The surface this nanobody covers lies on a phage gp6-like head-tail connector protein. It consists of a short loop and the neighboring faces of several helices, where aromatic and aliphatic side chains mix with charged ones.

The target's sequence: MTDYAFYMTVYLGDSIPQEDFDRLAKRAEEQIARYKRIYRVDAPDANSENMAICAMADALYYFETAQNGGIVTSSSIGSVSSSQKTDAIDISPKAQAAELYRCACQYLDIYRGCSLC

The starting binder's sequence: QVQLVESGGGLAQAGGSLRLSCAASGRISSTLRVAWFRQPPGKEREFVAAGSLYGGRSYYADSVKGRFTISRDNAKNTVYLQMNSLKPEDTAVYYCAARDGHLSYSAEEYDYWGQGTQVTVSS

Predicted structure:
Amino acid sequence: MTDYAFYMTVYLGDSIPQEDFDRLAKRAEEQIARYKRIYRVDAPDANSENMAICAMADALYYFETAQNGGIVTSSSIGSVSSSQKTDAIDISPKAQAAELYRCACQYLDIYRGCSLC
Amino acid sequence: QVQLVESGGGLAQAGGSLRLSCAASGRISSTLRVAWFRQPPGKEREFVAAGSLYGGRSYYADSVKGRFTISRDNAKNTVYLQMNSLKPEDTAVYYCAARDGHLSYSAEEYDYWGQGTQVTVSS
Repeated sequence: MTDYAFYMTVYLGDSIPQEDFDRLAKRAEEQIARYKRIYRVDAPDANSENMAICAMADALYYFETAQNGGIVTSSSIGSVSSSQKTDAIDISPKAQAAELYRCACQYLDIYRGCSLC
Repeated sequence: QVQLVESGGGLAQAGGSLRLSCAASGRISSTLRVAWFRQPPGKEREFVAAGSLYGGRSYYADSVKGRFTISRDNAKNTVYLQMNSLKPEDTAVYYCAARDGHLSYSAEEYDYWGQGTQVTVSS
């Protein structure tokens, strides 16, 4: 199990408070288990899966903060004119799933059919 | 692709302050990490400070702890390095660098680099 000490000292995590880490890490672990049921997933190094868990936990925290109004989202700013454009964050379920997958692929080799992610 | 532009360098007196900016543009991910490195005259590039655009915690080299502080403006995708109590030893070209994923103290692990901004501290 990836713990907060690993997040702080190896991954050098900078976003997640200690009280939130275990639940987010568990959600990341469950998602990696889902990838493993669907795809071939290889860990190139001993720490690769733990690093992926940390990156995915960071992404989950990022989306939670955005949903709770801590970051500007497309739903929180309404219509945006071209002269006053801000970088609104897409928090749709599809965007979140894509970001989690991207984070996993930073550390894990995920083979979908014949191609590496 | 991420583009990084440093600004805010210049001349300062010992004991003075400067604030550097690193503006990131292009494809900014939720896991983009930004670090400040510096290259003193005739020396190799060395780690100064690091953090994410969206995170609250920052990491510092021992030589700058307590004097330098990272801050962020998420709306502008900008990371700042506030440099207080400047010393002549802080004279260097300061670079911002970025990578996706975890932070690193090693310059070789960063994929995107700015052009650098000169900081000169006179005694």

None of these binders has been made or tested, so every structure and every effect on binding is a prediction. Numbering runs sequentially along each chain, without an antibody scheme. We compare each mutant with the baseline, the best design so far, and keep its edits only if it does better.

We begin with Y59S in CDR2. The binder's Tyr59 rests on target Leu12 and Gly13 and hydrogen-bonds to the Gly13 backbone. On this prediction, the edit would make binding weaker. The mutant has no reliable pose, but serine is probably too short to reach the loop as tyrosine does.

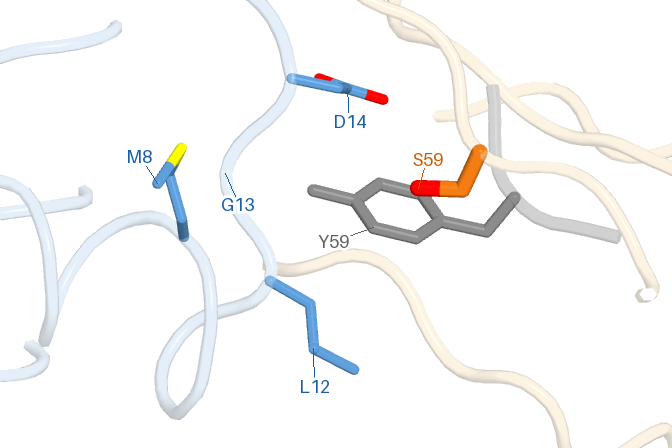
Y59S near target Met8, Leu12, Gly13 and Asp14, with the old side chain gray, the new one orange and the target's residues blue. In every panel, a dashed line is a polar contact in that particular model; the text counts only contacts that most of the models share.

Here Y54N and G55E are examined. Binder Tyr54 lies against target Tyr62, while Gly55 grazes target Asp14 and Ser15. Predicted binding is diminished, and the binder's placement becomes uncertain. Losing the ring could be responsible, as could bringing an acid near Asp14.

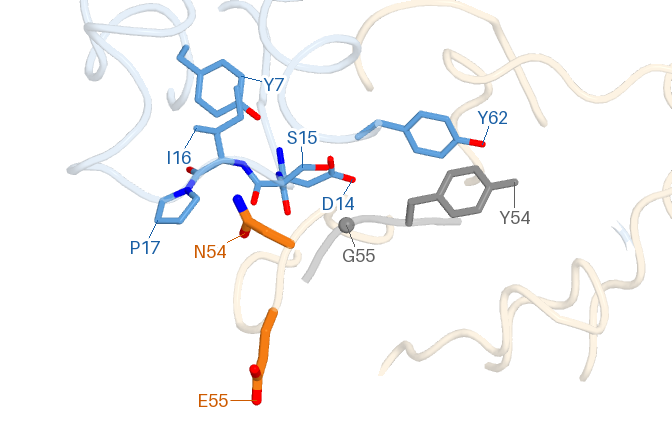
Y54N and G55E, laid onto the earlier pose, near target Asp14, Ser15 and Tyr62.

Now we look at H102Y in CDR3. Binder His102 nestles among target Tyr11, Met51 and Tyr107, hydrogen-bonding to Tyr107. The predicted call: it sharply reduces binding. No dependable pose emerges. Histidine's compact, polar ring may fit where a longer one cannot.

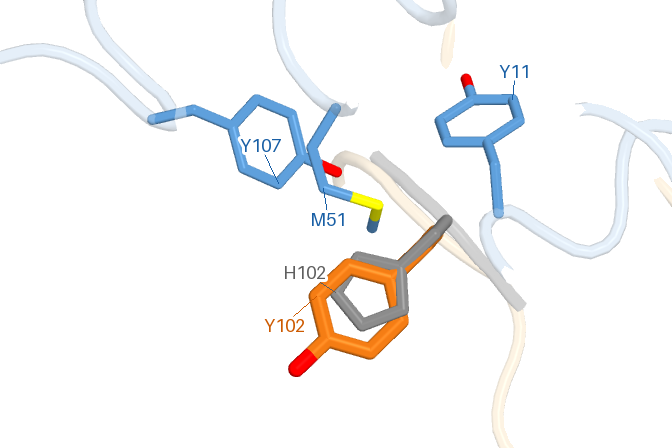
H102Y among target Tyr11, Met51 and Tyr107.

Two changes are made to the binder: Y59T and D100N. Tyr59 contacts the target loop, and Asp100 forms a salt bridge with target Arg102. The computed outcome is a decline, with no trustworthy pose. Shortening Tyr59 has already hurt on its own, so we need not blame the lost charge.

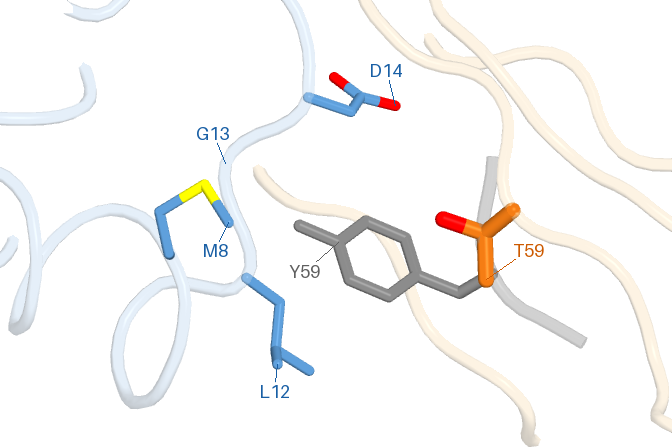
Y59T beside target Met8, Leu12, Gly13 and Asp14.

Take G55E with D100S, replacing the binder's glycine beside target Asp14 and its acid paired with target Arg102. On this prediction, binding would be weaker. Again the complex is poorly defined. Glu55 appears in a second unsuccessful pair, which suggests repulsion from Asp14 without establishing it.

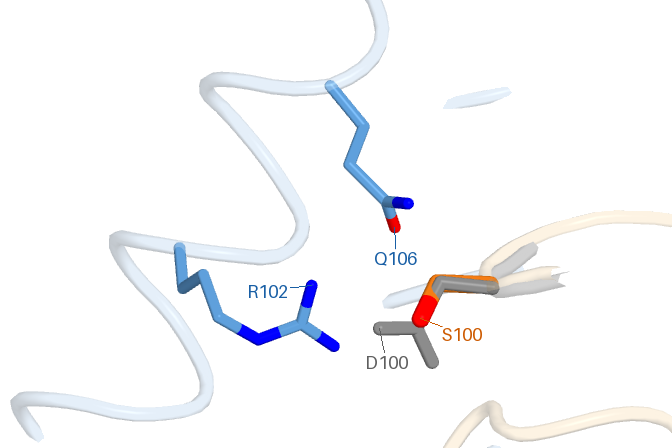
D100S near target Arg102 and Gln106.

Here we examine G101L and L103M. Binder Gly101 brushes target Tyr11, Gln106 and Tyr107, and Leu103 leans on target Leu12. Modelled binding is diminished. Leucine might crowd the space next to binder His102, but without a credible pose we cannot assign the cost.

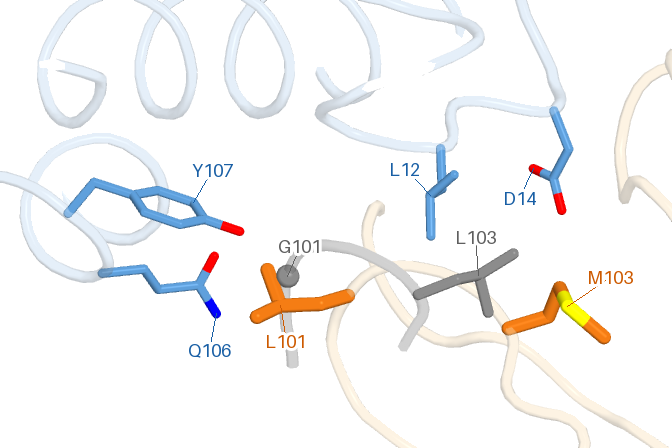
G101L and L103M near target Leu12, Asp14, Gln106 and Tyr107.

We turn to G56F. Binder Gly56 makes a backbone-to-backbone hydrogen bond with target Asp14. The predicted call: it enhances binding. Phe56 keeps that bond and lays its ring along the target loop from Asp14 through Ser15 and Ile16 to Pro17, probably burying surface that glycine leaves open. The binder also gains a salt bridge from framework Arg72 to Asp14 and a backbone bond from Leu103 to target Tyr11. G56F joins the baseline.

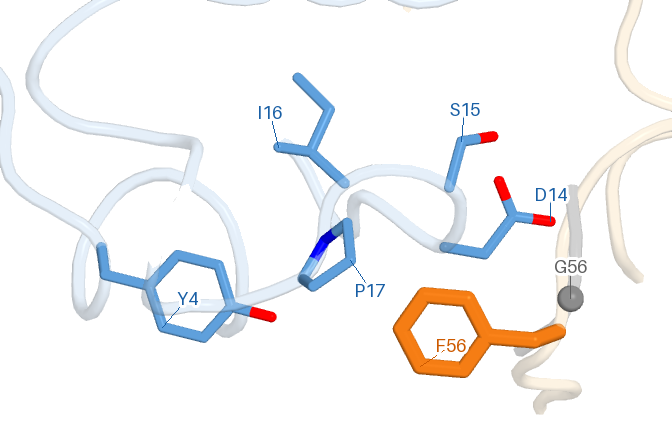
G56F beside target Asp14, Ser15, Ile16 and Pro17.

The binder now receives S30L, in CDR1, and Y59I. Ser30 touches target Ala59 and Tyr62 and hydrogen-bonds to Glu99. In this baseline, Tyr59 bonds to the target backbone at Met8 and Gly13. The expected outcome is a decline. Leu30 meets target Tyr62, Phe63 and Ile89 but leaves Glu99, and Ile59 only skims Leu12. Both edits give up hydrogen bonds, so either could contribute.

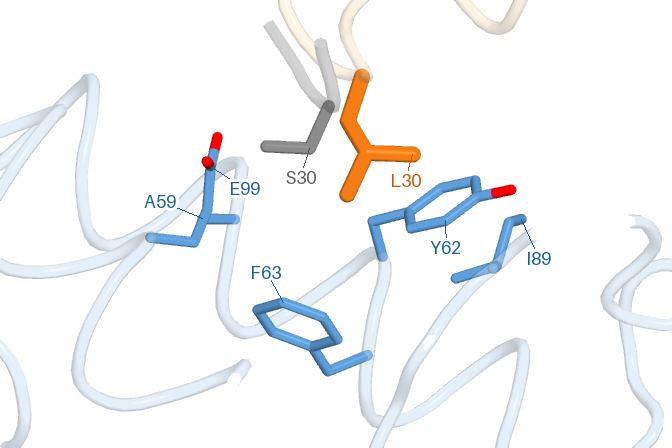
S30L among target Ala59, Tyr62, Phe63, Ile89 and Glu99.

Consider G55W, at the binder glycine that lightly touches target Asp14 and Ser15. On this prediction, it would make binding much weaker. Tryptophan finds almost nothing to hold, while binder Phe56 stops packing on Asp14 and Arg72 loses its salt bridge. This turn may need glycine's small size or backbone freedom.

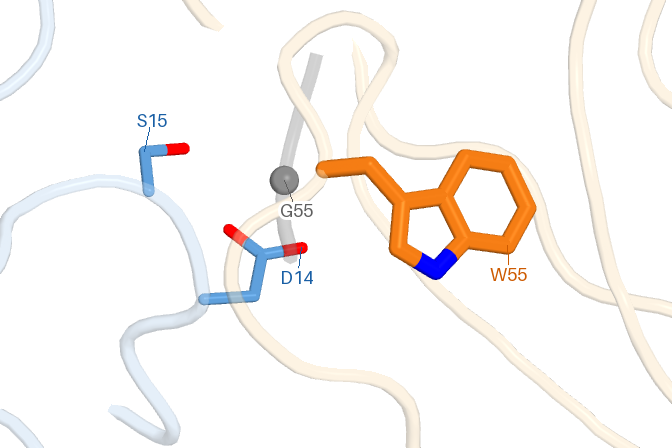
G55W near target Asp14 and Ser15.

Here Y59F and Y105Q are examined. Both binder tyrosines rest on target Leu12, and Tyr59 also bonds to the target backbone. Computed binding is diminished. Phe59 still reaches Leu12 but has no hydroxyl for those bonds, and Gln105 makes no lasting contact. Both losses are plausible causes.

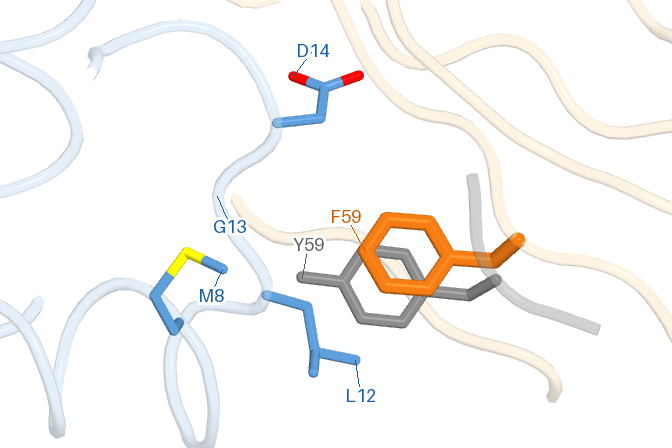
Y59F beside target Met8, Leu12, Gly13 and Asp14.

We look at R33W with G51D. Binder Arg33 currently hydrogen-bonds to the backbone of target Leu12, and Gly51 sits at the edge of target Asp14. The predicted call: the pair greatly reduces binding. The model settles on no convincing pose. Removing a positive charge and adding a negative one near Asp14 is probably unfavorable, and bulk may matter too.

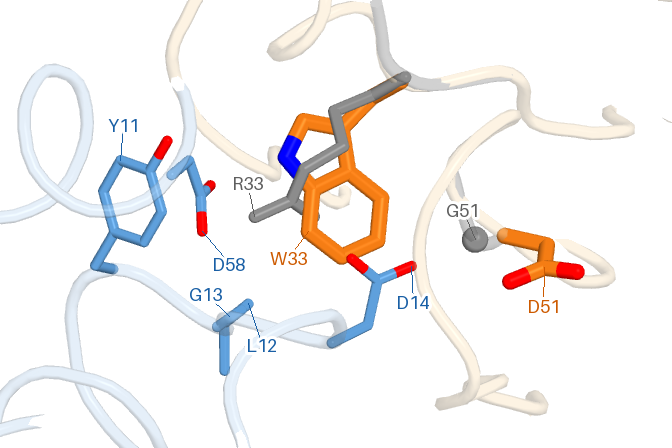
R33W and G51D, laid onto the earlier pose, near target Tyr11, Leu12, Asp14 and Asp58.

Another pair of changes is made: S52D and G55A. Binder Ser52 hydrogen-bonds to target Asp14 and Ser15, which Gly55 just reaches. The modelled outcome is a decline. Ala55 packs against Asp14, but Asp52 holds no stable contact, and binder Tyr54 leaves target Tyr62. Swapping a hydrogen-bond donor for an acid facing another acid is a likely cost, though the edits are not separated.

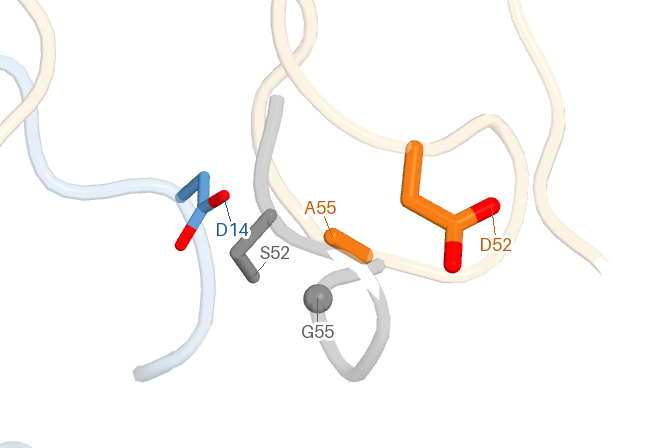
S52D and G55A near target Asp14, with the old binder laid onto the new pose.

Now take S30Y. Binder Ser30 lies against target Ala59, Tyr62 and Glu99, bonding to Glu99 through both backbone and side chain. On this prediction, the edit would make binding stronger. Tyr30 keeps those neighbors and a side-chain bond to Glu99. Its ring probably covers the helical surface more fully, outweighing losses that include binder Thr31's bond to target Arg102. We carry S30Y forward.

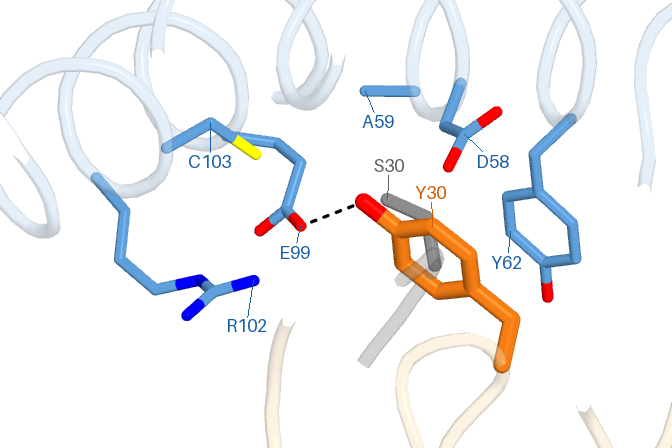
S30Y among target Ala59, Tyr62, Glu99 and Arg102.

Here H102W is examined, at the binder histidine held by target Tyr11, Met51 and Tyr107. Predicted binding is greatly diminished. Trp102 touches only Tyr107 and forms no hydrogen bond with it. Like tyrosine, it seems too large for the site.

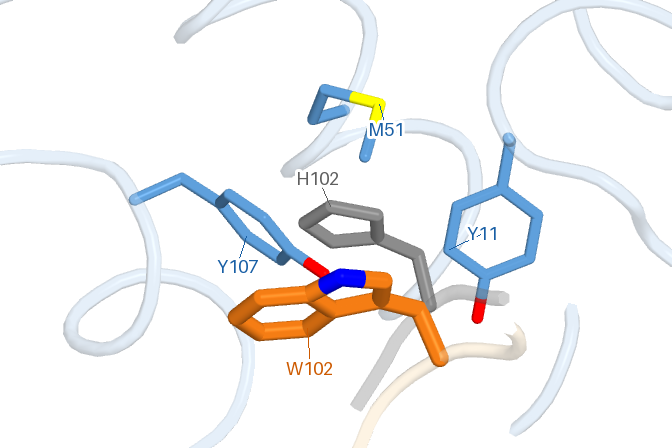
H102W among target Tyr11, Met51 and Tyr107.

We look next at Y30G, removing the binder side chain that contacts target Ala59, Tyr62 and Glu99. The predicted call: it reduces binding. Gly30 scarcely reaches Tyr62, and the binder shifts position. This supports the idea that tyrosine's packing and hydrogen bond help secure this end of the interface.

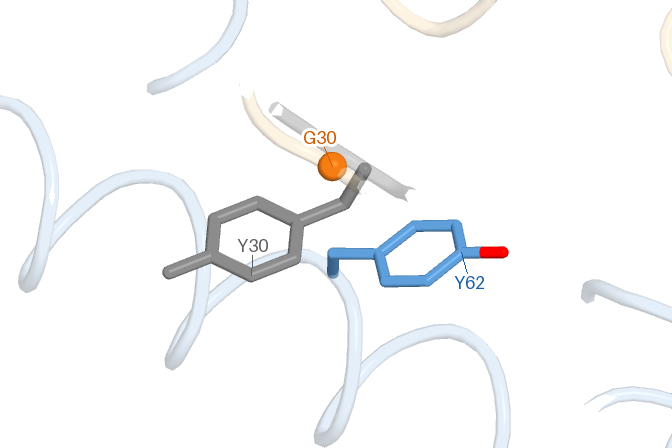
Y30G near target Tyr62, with the old binder laid onto the new pose.

Two changes are made in CDR3: D100F and L103I. Binder Asp100 pairs with target Arg102, and Leu103 rests on target Leu12. The computed outcome is an improvement. Ile103 stays on Leu12, while Phe100 gives up the salt bridge and merely grazes target Gln106. These contacts do not explain the gain, and neither edit can be credited alone. Both enter the baseline.

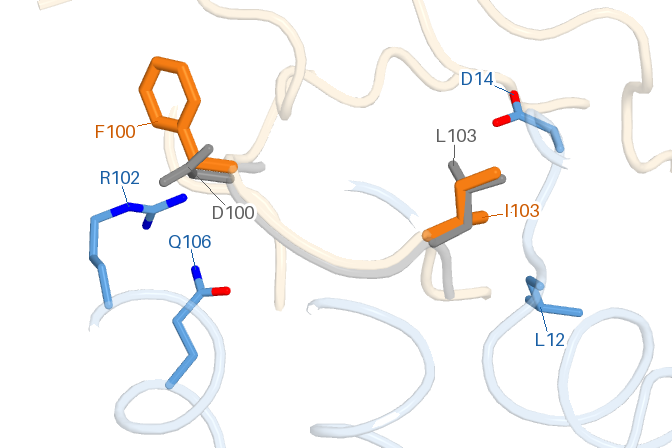
D100F and L103I near target Leu12, Asp14, Arg102 and Gln106.

Consider R57P. Binder Arg57 hydrogen-bonds to target Tyr4, packs against Met8 and Asp14, and shares a backbone bond with Asp14. On this prediction, binding would be far weaker. Pro57 retains only a faint touch on Met8, and binder Phe56 lifts off target Ile16 and Pro17. Proline lacks both arginine's reach and a backbone NH, and may distort the turn.

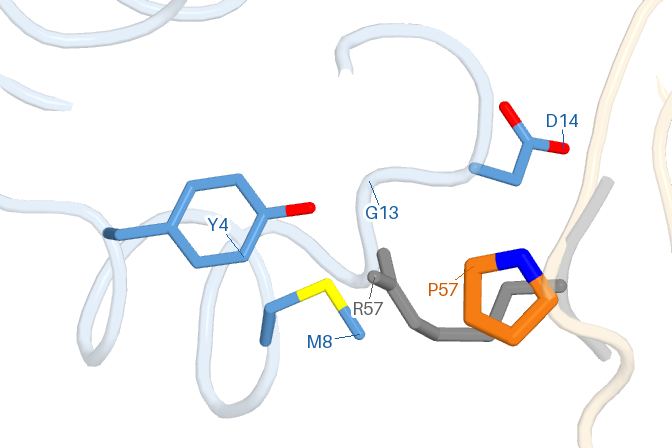
R57P near target Tyr4, Met8, Gly13 and Asp14.

Here we examine S52H. Binder Ser52 bonds to target Asp14 through its backbone and hydroxyl. Modelled binding is severely diminished. His52 presses against Asp14 and bonds to target Ser15 instead, the pose moves, and binder Arg72 loses its salt bridge. The position seems to need a small donor.

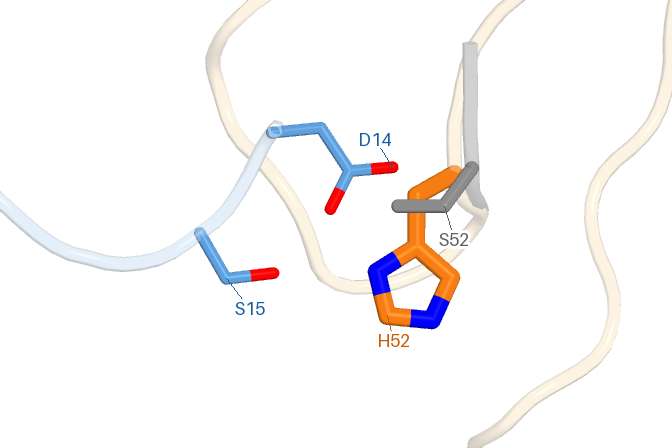
S52H beside target Asp14 and Ser15.

We look at H102V with Y105R. Binder His102 sits among target Tyr11, Met51 and Tyr107, and Tyr105 covers target Leu12. The predicted call: the pair strongly reduces binding. Val102 reaches only Tyr11, and Arg105 finds no steady partner. Valine may underfill the histidine's site, but the lost tyrosine could share the blame.

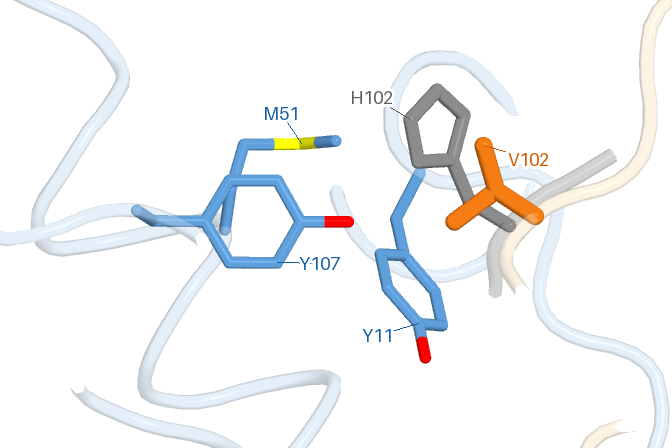
H102V among target Tyr11, Met51 and Tyr107.

The best design overall carries S30Y, G56F, D100F and L103I. It is predicted to bind far better than the starting nanobody, and its interface is modelled with confidence.

Its sequence: QVQLVESGGGLAQAGGSLRLSCAASGRISYTLRVAWFRQPPGKEREFVAAGSLYGFRSYYADSVKGRFTISRDNAKNTVYLQMNSLKPEDTAVYYCAARFGHISYSAEEYDYWGQGTQVTVSS

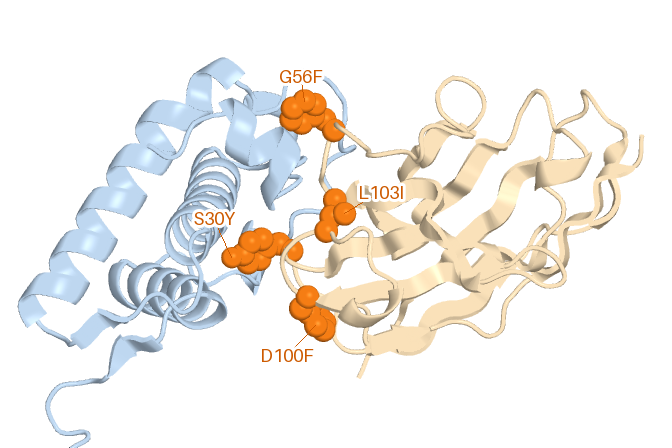
The final complex, with the target pale blue, the binder pale orange and the side chains that differ from the start as orange spheres.

So what does this target want? The predictions favor a binder that surrounds target Asp14, using a small donor at Ser52, backbone bonds from Phe56 and Arg57, and a positive charge at Arg72. The ring of Phe56 extends along the target loop, Arg57 reaches target Tyr4 and Met8, and Tyr59 offers a hydroxyl to the target backbone. Binder Ile103 and Tyr105 give target Leu12 hydrophobic cover.

On the helices, the predictions favor binder His102 among target Tyr11, Met51 and Tyr107, and binder Tyr30 against target Tyr62 with a bond to Glu99. Binder Arg33 links target Tyr11 and Asp58, while the salt bridge to target Arg102 appears dispensable.

On the binder, the predictions argue against larger rings at 102, bulk at 52 or 55, proline at 57, and stripping the ring from 30 or 59. Acids near target Asp14 also look unfavorable, although that evidence comes only from paired edits.